Reading an antibody interface on a phosphopantetheine-binding protein

A tyrosine flanked by aspartates marks the site where an antibody Fv is modelled against this phosphopantetheine-binding protein from an unclassified Alkalinema. Structures and effects alike are computational: a prediction, not an assay, decides each outcome.

Target: MTEIQIKETIFKLLKNIAPDSSPEALGQEDDVRETLGIDSYDFLNFMIGLNEEFGVEIPETDYGKLITLNDMTQYILAHAQS

Starting Fv: VH: EVQLVESGGGLVQPGGSLRLSCAASGFTFSESKMHWVRQAPGKGLEWVASISLSTGRTSYADSVKGRFTISADTSKNTAYLQMNSLRAEDTAVYYCARFSLYFDSGGSISGFKLESYWGQGTLVTVSS VL: DIQMTQSPSSLSASVGDRVTITCRASQSVYSALAWYQQKPGKAPKLLIYSYFTLQSGVPSRFSGSRSGTDFTLTISSLQPEDFATYYCQQYLFSPVTFGQGTKVEIK

This is the structural model for those sequences.
Amino acid sequence: MTEIQIKETIFKLLKNIAPDSSPEALGQEDDVRETLGIDSYDFLNFMIGLNEEFGVEIPETDYGKLITLNDMTQYILAHAQS
Amino acid sequence: EVQLVESGGGLVQPGGSLRLSCAASGFTFSESKMHWVRQAPGKGLEWVASISLSTGRTSYADSVKGRFTISADTSKNTAYLQMNSLRAEDTAVYYCARFSLYFDSGGSISGFKLESYWGQGTLVTVSS
Amino acid sequence: DIQMTQSPSSLSASVGDRVTITCRASQSVYSALAWYQQKPGKAPKLLIYSYFTLQSGVPSRFSGSRSGTDFTLTISSLQPEDFATYYCQQYLFSPVTFGQGTKVEIK
């Protein structure tokens, strides 16, 4: 799975969770939650989406590693089952 | 103990206005997402509006957009639904609700928990 | 918005019957599906979340399952207190949406 495919899936999930947002306009190092106005409820639903789409089990202790689009992409590349 | 208590329902004529209140306790109100869900007599549940208190974002069902306004006063732990230009089809019991997601102990997605809290509802009747 | 389509709209069954209610999402809502029970004059009560996990205090005769976008609530042996209306709810996407409800009546 390529970085581009991962980011496209992330954008689709974010658009579904925050439909008034424009996730495709995110910079790679923007804080996703702050930029899109995602609350803790939406973020946990986003984690459900990541688990289903990529097969990653993200422990709560890793949430601090998932701040930017680039952070998320690299985390998925490193932890997705193959 | 989480409590949600709606008030402000009543009889109102078409074209009139009414404000509903939802007094909340037992949770951190300022970090919550609050919802109004209505149920017309003999009908199903219909989502009406939501507000995220941590971000200030609001959203509305198409059927009420432009007529209803959801708001909150964090100093009073109270959410509001201002209903203007009321129509007969707005007749319903109005519930306020809080849907929250938490990890159970263990911190994994498989330990994910939904909490769903509802008030008792307040009846709004729009009739001539 | 995600449309949730429940079937049947109503059913009549006898005490002891196995009852099955289905809910179809208009697109994938992953595991974020809840079932509620509502009795007349009361607010909805959460029965099941994450499509299969029973809420604390819910009898084990209630169960849930998923096949793609199709979700099923099953009552293995209907009891008199199960006379109610049942709703599914997706809670993944904004806005949250509900099925239209299934009224379960005792014969």
């Amino acid at each position: 799975m390529t970085e581009i495919q991962i980011k496209e899936t992330i954008f689709k999930l974010l658009k579904n969770i925050a439909p008034d947002s424009s996730p495709e306009a995110l910079g790679q190092e923007d804080d996703v939650r702050e930029t899109l106005g995602i609350d803790s409820y939406d973020f946990l639903n986003f984690m459900i989406g990541l688990n289903e789409e990529f097969g990653v089990e993200i422990p709560e202790t890793d949430y601090g590693k998932l701040i930017t689009l680039n952070d998320m992409t690299q985390y998925i590349l490193a932890h997705a089952q193959s | 103990e989480v409590q949600l208590v709606e008030s402000g329902g009543g009889l109102v004529q078409p074209g009139g206005s009414l404000r509903l209140s939802c007094a909340a306790s037992g949770f951190t109100f300022s970090e919550s997402k609050m919802h109004w869900v209505r149920q017309a007599p003999g009908k199903g549940l219909e989502w009406v509006a939501s507000i995220s208190l941590s971000t200030g974002r609001t959203s509305y069902a198409d059927s009420v957009k432009g007529r209803f306004t959801i708001s909150a006063d964090t100093s009073k732990n109270t959410a509001y639904l201002q209903m203007n230009s009321l129509r007969a089809e707005d007749t319903a019991v109005y519930y306020c609700a809080r849907f929250s997601l938490y990890f159970d102990s263990g911190g994994s997605i498989s330990g994910f928990k939904l909490e769903s809290y509802w008030g008792q509802g307040t009846l709004v009747t729009v009739s001539s | 918005d995600i449309q949730m389509t429940q079937s049947p709209s109503s059913l009549s069954a006898s005490v002891g019957d196995r009852v099955t209610i289905t809910c179809r999402a208009s697109q994938s809502v992953y595991s974020a599906l809840a079932w509620y029970q509502q009795k007349p004059g009361k607010a909805p009560k959460l029965l099941i979340y994450s499509y299969f996990t029973l809420q604390s205090g819910v009898p084990s005769r209630f169960s849930g399952s998923r096949s793609g976008t199709d979700f099923t609530l099953t009552i293995s042996s209907l009891q008199p207190e199960d006379f109610a209306t049942y709703y599914c709810q997706q809670y993944l996407f904004s806005p949250v949406t509900f099925g239209q409800g299934t009224k379960v009546e005792i014969k």

H: and L: mark the antibody's heavy and light chains, each numbered sequentially; unprefixed residues belong to the target. Each variant is compared with the parent, the best design so far.

1. Q: H:R57, in CDR-H2, rests against the target's loop residue G37. What does H:R57P do? A: It comes out behind in the prediction. Proline hardly reaches G37, and although H:T55 gains a hydrogen bond to that backbone, arginine's length and charge probably suit this acidic neighbourhood better.

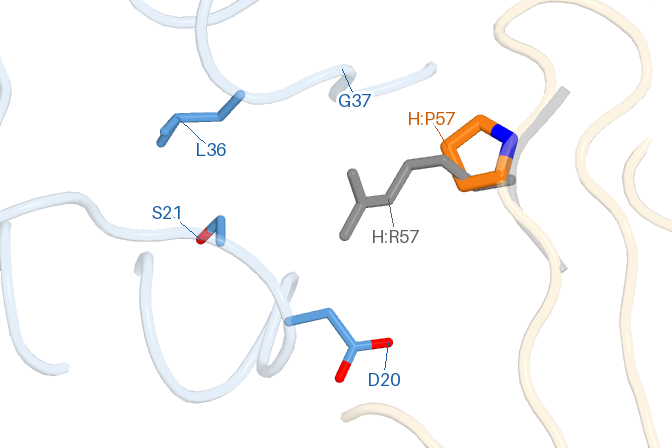
H:R57P near L36 and G37, with the old side chain gray, the new one orange and target residues blue. Each close-up shows one of several predicted models, with close polar atoms joined by dashes; the text counts only contacts that most of the models share.

2. Q: L:Y30, in CDR-L1, lies across L13, I48, G49, E52 and E53, hydrogen-bonding to E53. How does L:Y30T fare? A: The prediction puts it behind. Threonine keeps only E52, apparently too short to cover this helical surface.

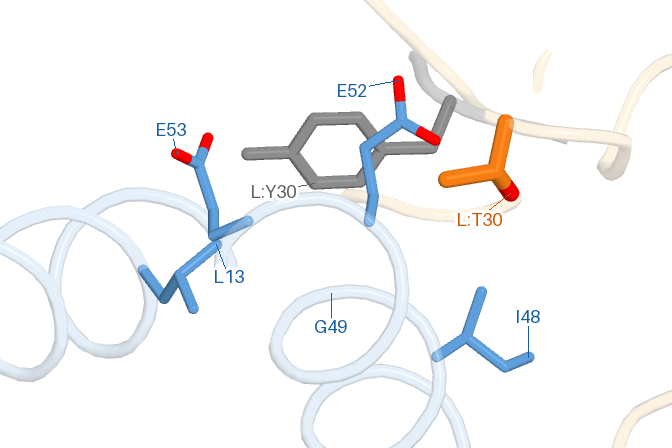
L:Y30T with L13, I48, G49, E52 and E53.

3. Q: H:K33 forms salt bridges with D39 and D42, while H:L101 in CDR-H3 contacts Y41, L44 and N45. What follows from H:K33W/H:L101N/L:Y30H, which also replaces the tyrosine at E53? A: The variant falls far behind, with no reliable placement on the target. Losing the positive charge and shrinking the nonpolar surface could both matter, but the substitutions cannot be separated.

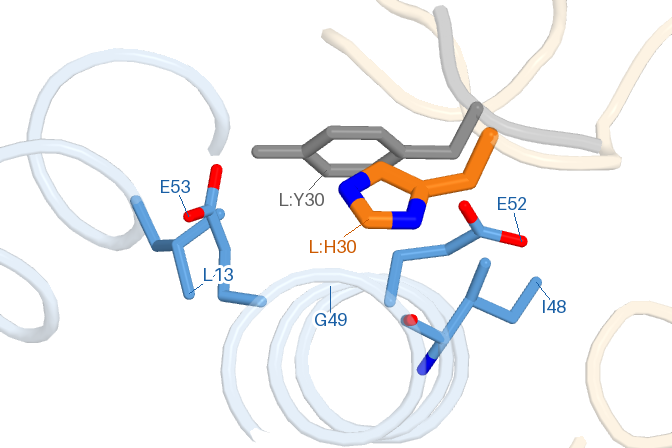
L:Y30H near L13, E52 and E53, with the variant laid onto the parent's pose.

4. Q: H:F103, in CDR-H3, touches L44, E60 and Y63. What happens with H:F103Y? A: It comes out ahead in the prediction and becomes the parent. Tyrosine keeps only E60, and nearby loop contacts disappear, while L:S94 gains a backbone hydrogen bond with N16. A hydroxyl may suit this polar edge, but the contacts do not explain the gain.

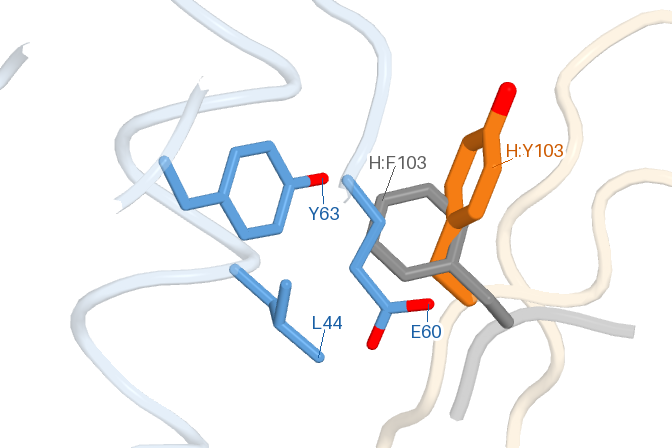
H:F103Y with L44, E60 and Y63.

5. Q: H:L101 sits against Y41, L44 and N45 on one helix. How does its isomer do, in H:L101I? A: The parent stays ahead. Isoleucine retains Y41 and L44 but loses N45, suggesting that shape matters as well as hydrophobicity.

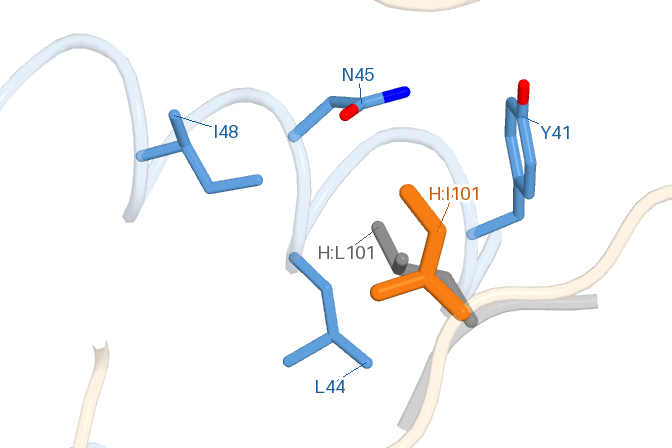
H:L101I with Y41, L44, N45 and I48.

6. Q: What about H:L101T, a smaller, polar residue against the same helix? A: This comes out behind. Threonine touches L44 and hydrogen-bonds to N45, but it loses Y41, as do H:K33 and L:Y91. The new bond seems poor compensation for a looser fit around that ring.

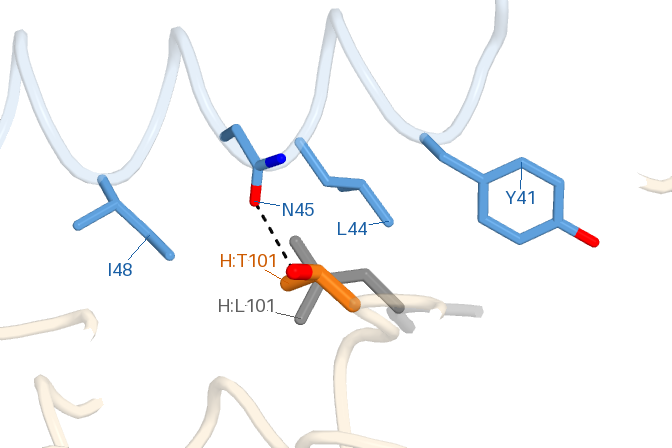
H:L101T with Y41, L44, N45 and I48.

7. Q: H:S52 hydrogen-bonds to D39, H:S54 grazes it, and H:L101 meets Y41, L44 and N45. Where does H:S52G/H:S54T/H:L101Y land? A: Far behind in the prediction. The tyrosine adds I48 and a hydrogen bond to N45, but glycine cannot keep serine's bond to D39, and threonine makes no lasting contact. That missing bond is a plausible, though not isolated, cause.

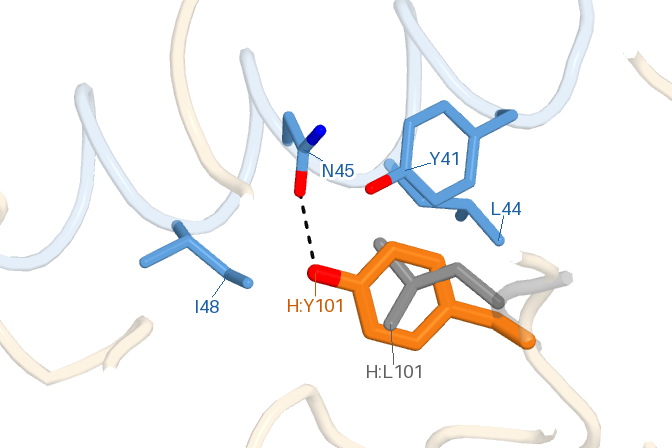
H:L101Y with Y41, L44, N45 and I48.

8. Q: H:S52 offers its hydroxyl to D39 from CDR-H2. What does H:S52V do alone? A: It drops far behind, and no dependable complex emerges. Valine probably crowds the carboxylate while offering it no hydrogen bond.

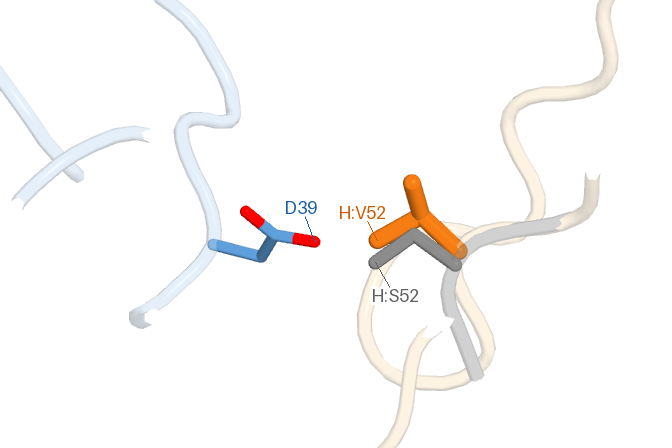
H:S52V beside D39.

9. Q: H:R57 lies against G37, close in sequence to D39. How does the charge reversal H:R57E fare? A: The prediction leaves it far behind, its position on the target uncertain. Repulsion from the acidic surface is a likely reason.

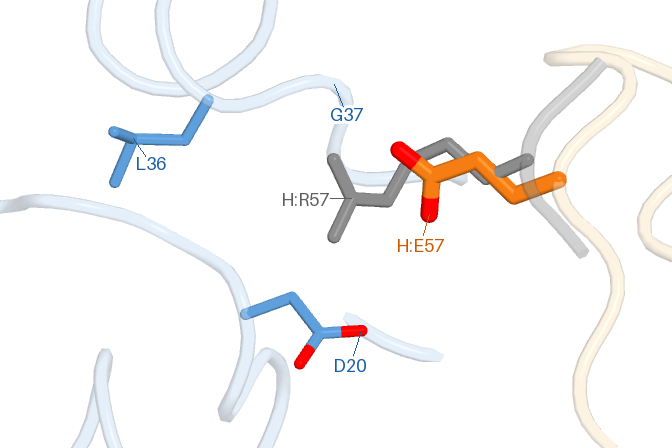
H:R57E with D20, L36 and G37.

10. Q: H:T55 touches G37 and D39, H:L101 meets the Y41 helix, and L:Y30 spans L13 to E53. What comes of H:T55M/H:L101F/L:Y30R? A: The variant ends far behind, without a trustworthy binding geometry. Reshaping these separate patches together may spoil the fit, but no single substitution can be blamed.

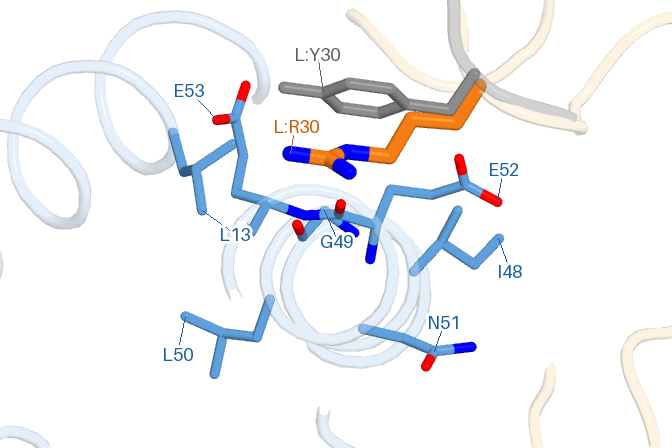
L:Y30R near L13, E52 and E53, with the variant laid onto the parent's pose.

11. Q: H:R57 contacts G37; in CDR-L3, L:L92 contacts N45 and L:V96 brushes Y41. How does H:R57H/L:L92N/L:V96F compare? A: It comes out far behind. Phenylalanine presses against Y41, but histidine only skims D20, and asparagine just grazes I17 and N45. The weakened contacts may outweigh the added one.

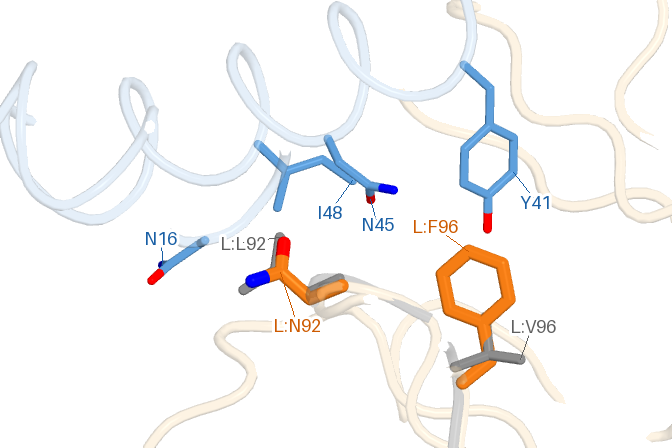
L:L92N/L:V96F with N16, Y41, N45 and I48.

12. Q: H:L101 meets Y41, L44 and N45, while H:Y102 lightly touches L44 and L:S31 lightly touches I48. What does H:L101F/H:Y102F/L:S31T do? A: The parent remains far ahead. H:F101 adds I48, H:F102 has no lasting contact, and L:T31 stays marginal. H:K33 loses Y41, hinting at crowding, though the contacts give no clear explanation.

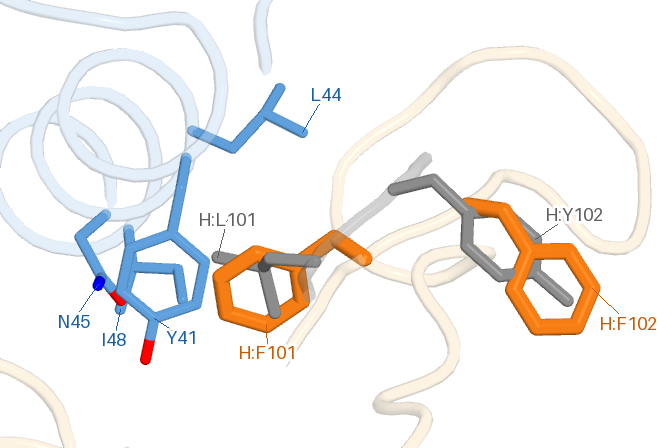
H:L101F/H:Y102F with Y41, L44, N45 and I48.

13. Q: L:L92 rests against N45. What is the effect of L:L92Y? A: The prediction puts it ahead, and it becomes the parent. Tyrosine keeps N45, with a backbone hydrogen bond there, and extends to N16 and I17. Its longer, flat side chain probably helps by bridging the two helices.

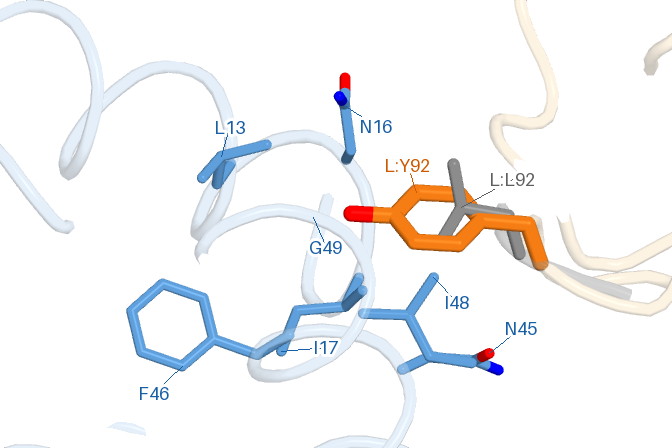
L:L92Y with N16, I17, N45 and neighbouring residues.

14. Q: H:K33, in CDR-H1, pairs with D39 and D42; H:T58 and L:S94 have no consistent target contact. How does H:K33R/H:T58I/L:S94G fare? A: It comes out about level and is not kept. Arginine preserves the salt bridges and touches Y41, isoleucine makes no steady contact, and glycine brushes N16. The charge pairing seems to tolerate either basic residue.

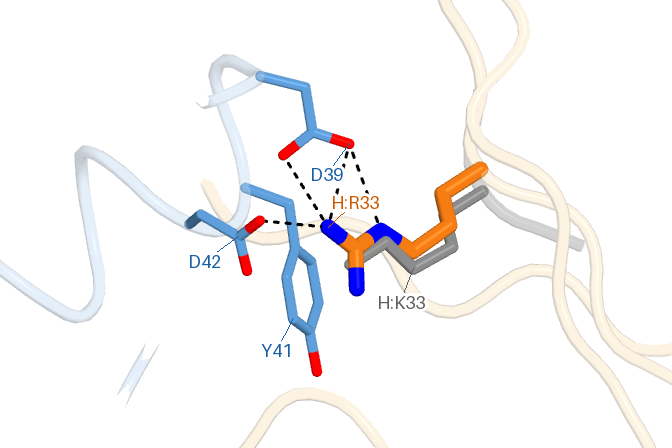
H:K33R with D39, Y41 and D42.

15. Q: H:K33 still pairs with those aspartates, while H:S110 and H:L114 in CDR-H3 lack stable target contacts. What about H:K33R/H:S110P/H:L114Y? A: This variant moves ahead in the prediction, and all its substitutions enter the parent. Arginine again holds D39 and D42 and touches Y41; H:Y114 grazes Y41, while H:P110 stays clear. Proline might stiffen the loop, but none can take individual credit, particularly as arginine also appears in the level variant 14.

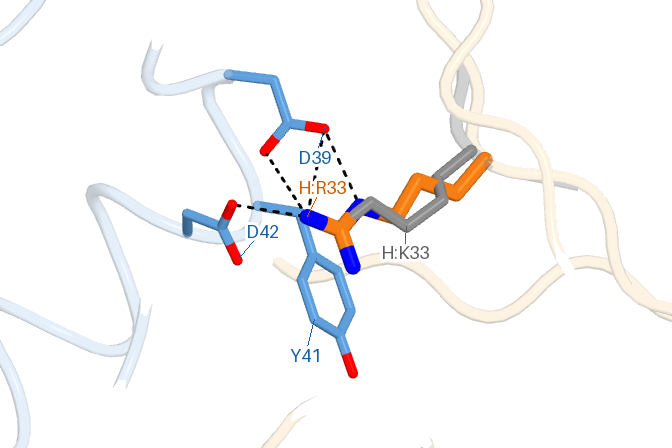
H:K33R with D39, Y41 and D42.

16. Q: L:Y30 covers L13, G49, E52 and E53, with a hydrogen bond to E53. What does L:Y30R do by itself? A: It comes out behind. Arginine forms salt bridges with both glutamates and touches I48, but loses L13 and G49 and approaches the positive K12. As with threonine, losing the ring's coverage probably costs, here compounded by repulsion.

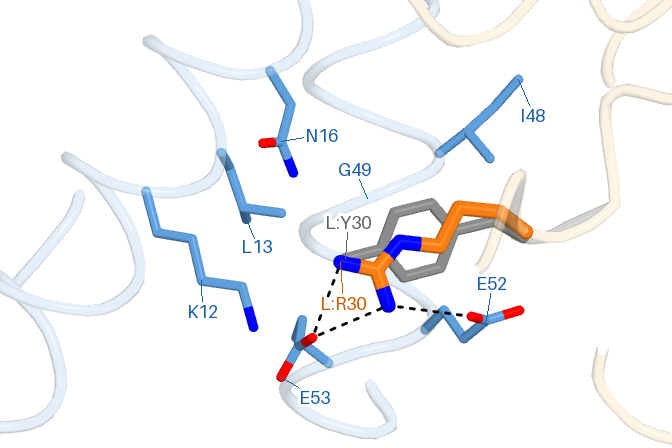
L:Y30R with K12, L13, G49, E52 and E53.

17. Q: L:V96 makes only glancing contact with Y41. How does L:V96W compare? A: The prediction places it behind. Tryptophan lies against Y41, while L:Y92 gains I48 and loses N16. The bulk may disturb the neighbouring fit, as phenylalanine might in variant 11.

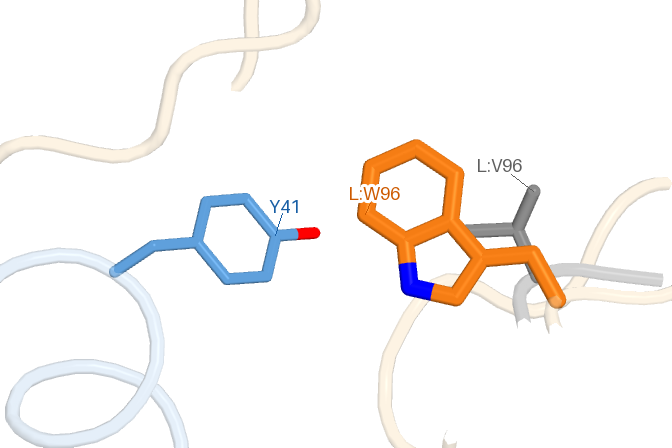
L:V96W beside Y41.

The best design is variant 15, carrying H:K33R/H:F103Y/H:S110P/H:L114Y/L:L92Y. It comes out far ahead of the start in the prediction, with a confidently modelled interface.

Final Fv: VH: EVQLVESGGGLVQPGGSLRLSCAASGFTFSESRMHWVRQAPGKGLEWVASISLSTGRTSYADSVKGRFTISADTSKNTAYLQMNSLRAEDTAVYYCARFSLYYDSGGSIPGFKYESYWGQGTLVTVSS VL: DIQMTQSPSSLSASVGDRVTITCRASQSVYSALAWYQQKPGKAPKLLIYSYFTLQSGVPSRFSGSRSGTDFTLTISSLQPEDFATYYCQQYYFSPVTFGQGTKVEIK

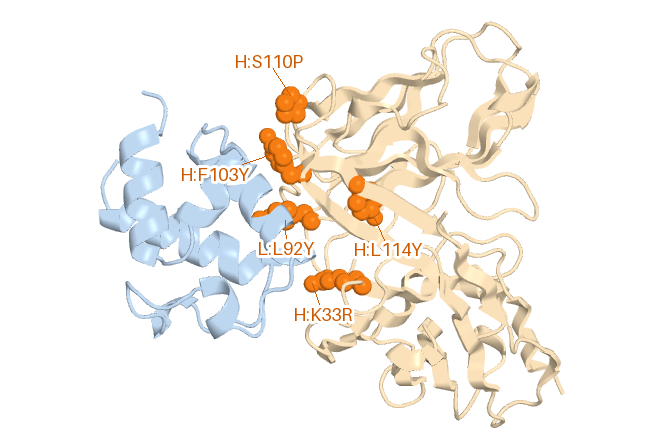
The final complex, with the target pale blue, the binder pale orange and side chains that differ from the start as orange spheres.

For the acidic patch at D39 and D42, the predictions favor a basic side chain at H:33, a small hydrogen-bond donor at H:52 and arginine at H:57 beside G37. Along the Y41 helix they favor leucine at H:101, with H:F112 against L44, M47 and I48 and the L:Y91 backbone bonding to Y41 and N45. Tyrosine is preferred at L:92 to link N45 with N16 and I17, at L:30 to cover L13 and G49 while bonding to E53, and, for less evident reasons, at H:103 beside E60.

The predictions discourage negative charge at H:57, valine at H:52, early branching at H:101, a short or positive side chain at L:30, and a large ring at L:96. On this target, an extra contact or salt bridge is often not enough when it comes at the expense of the existing fit.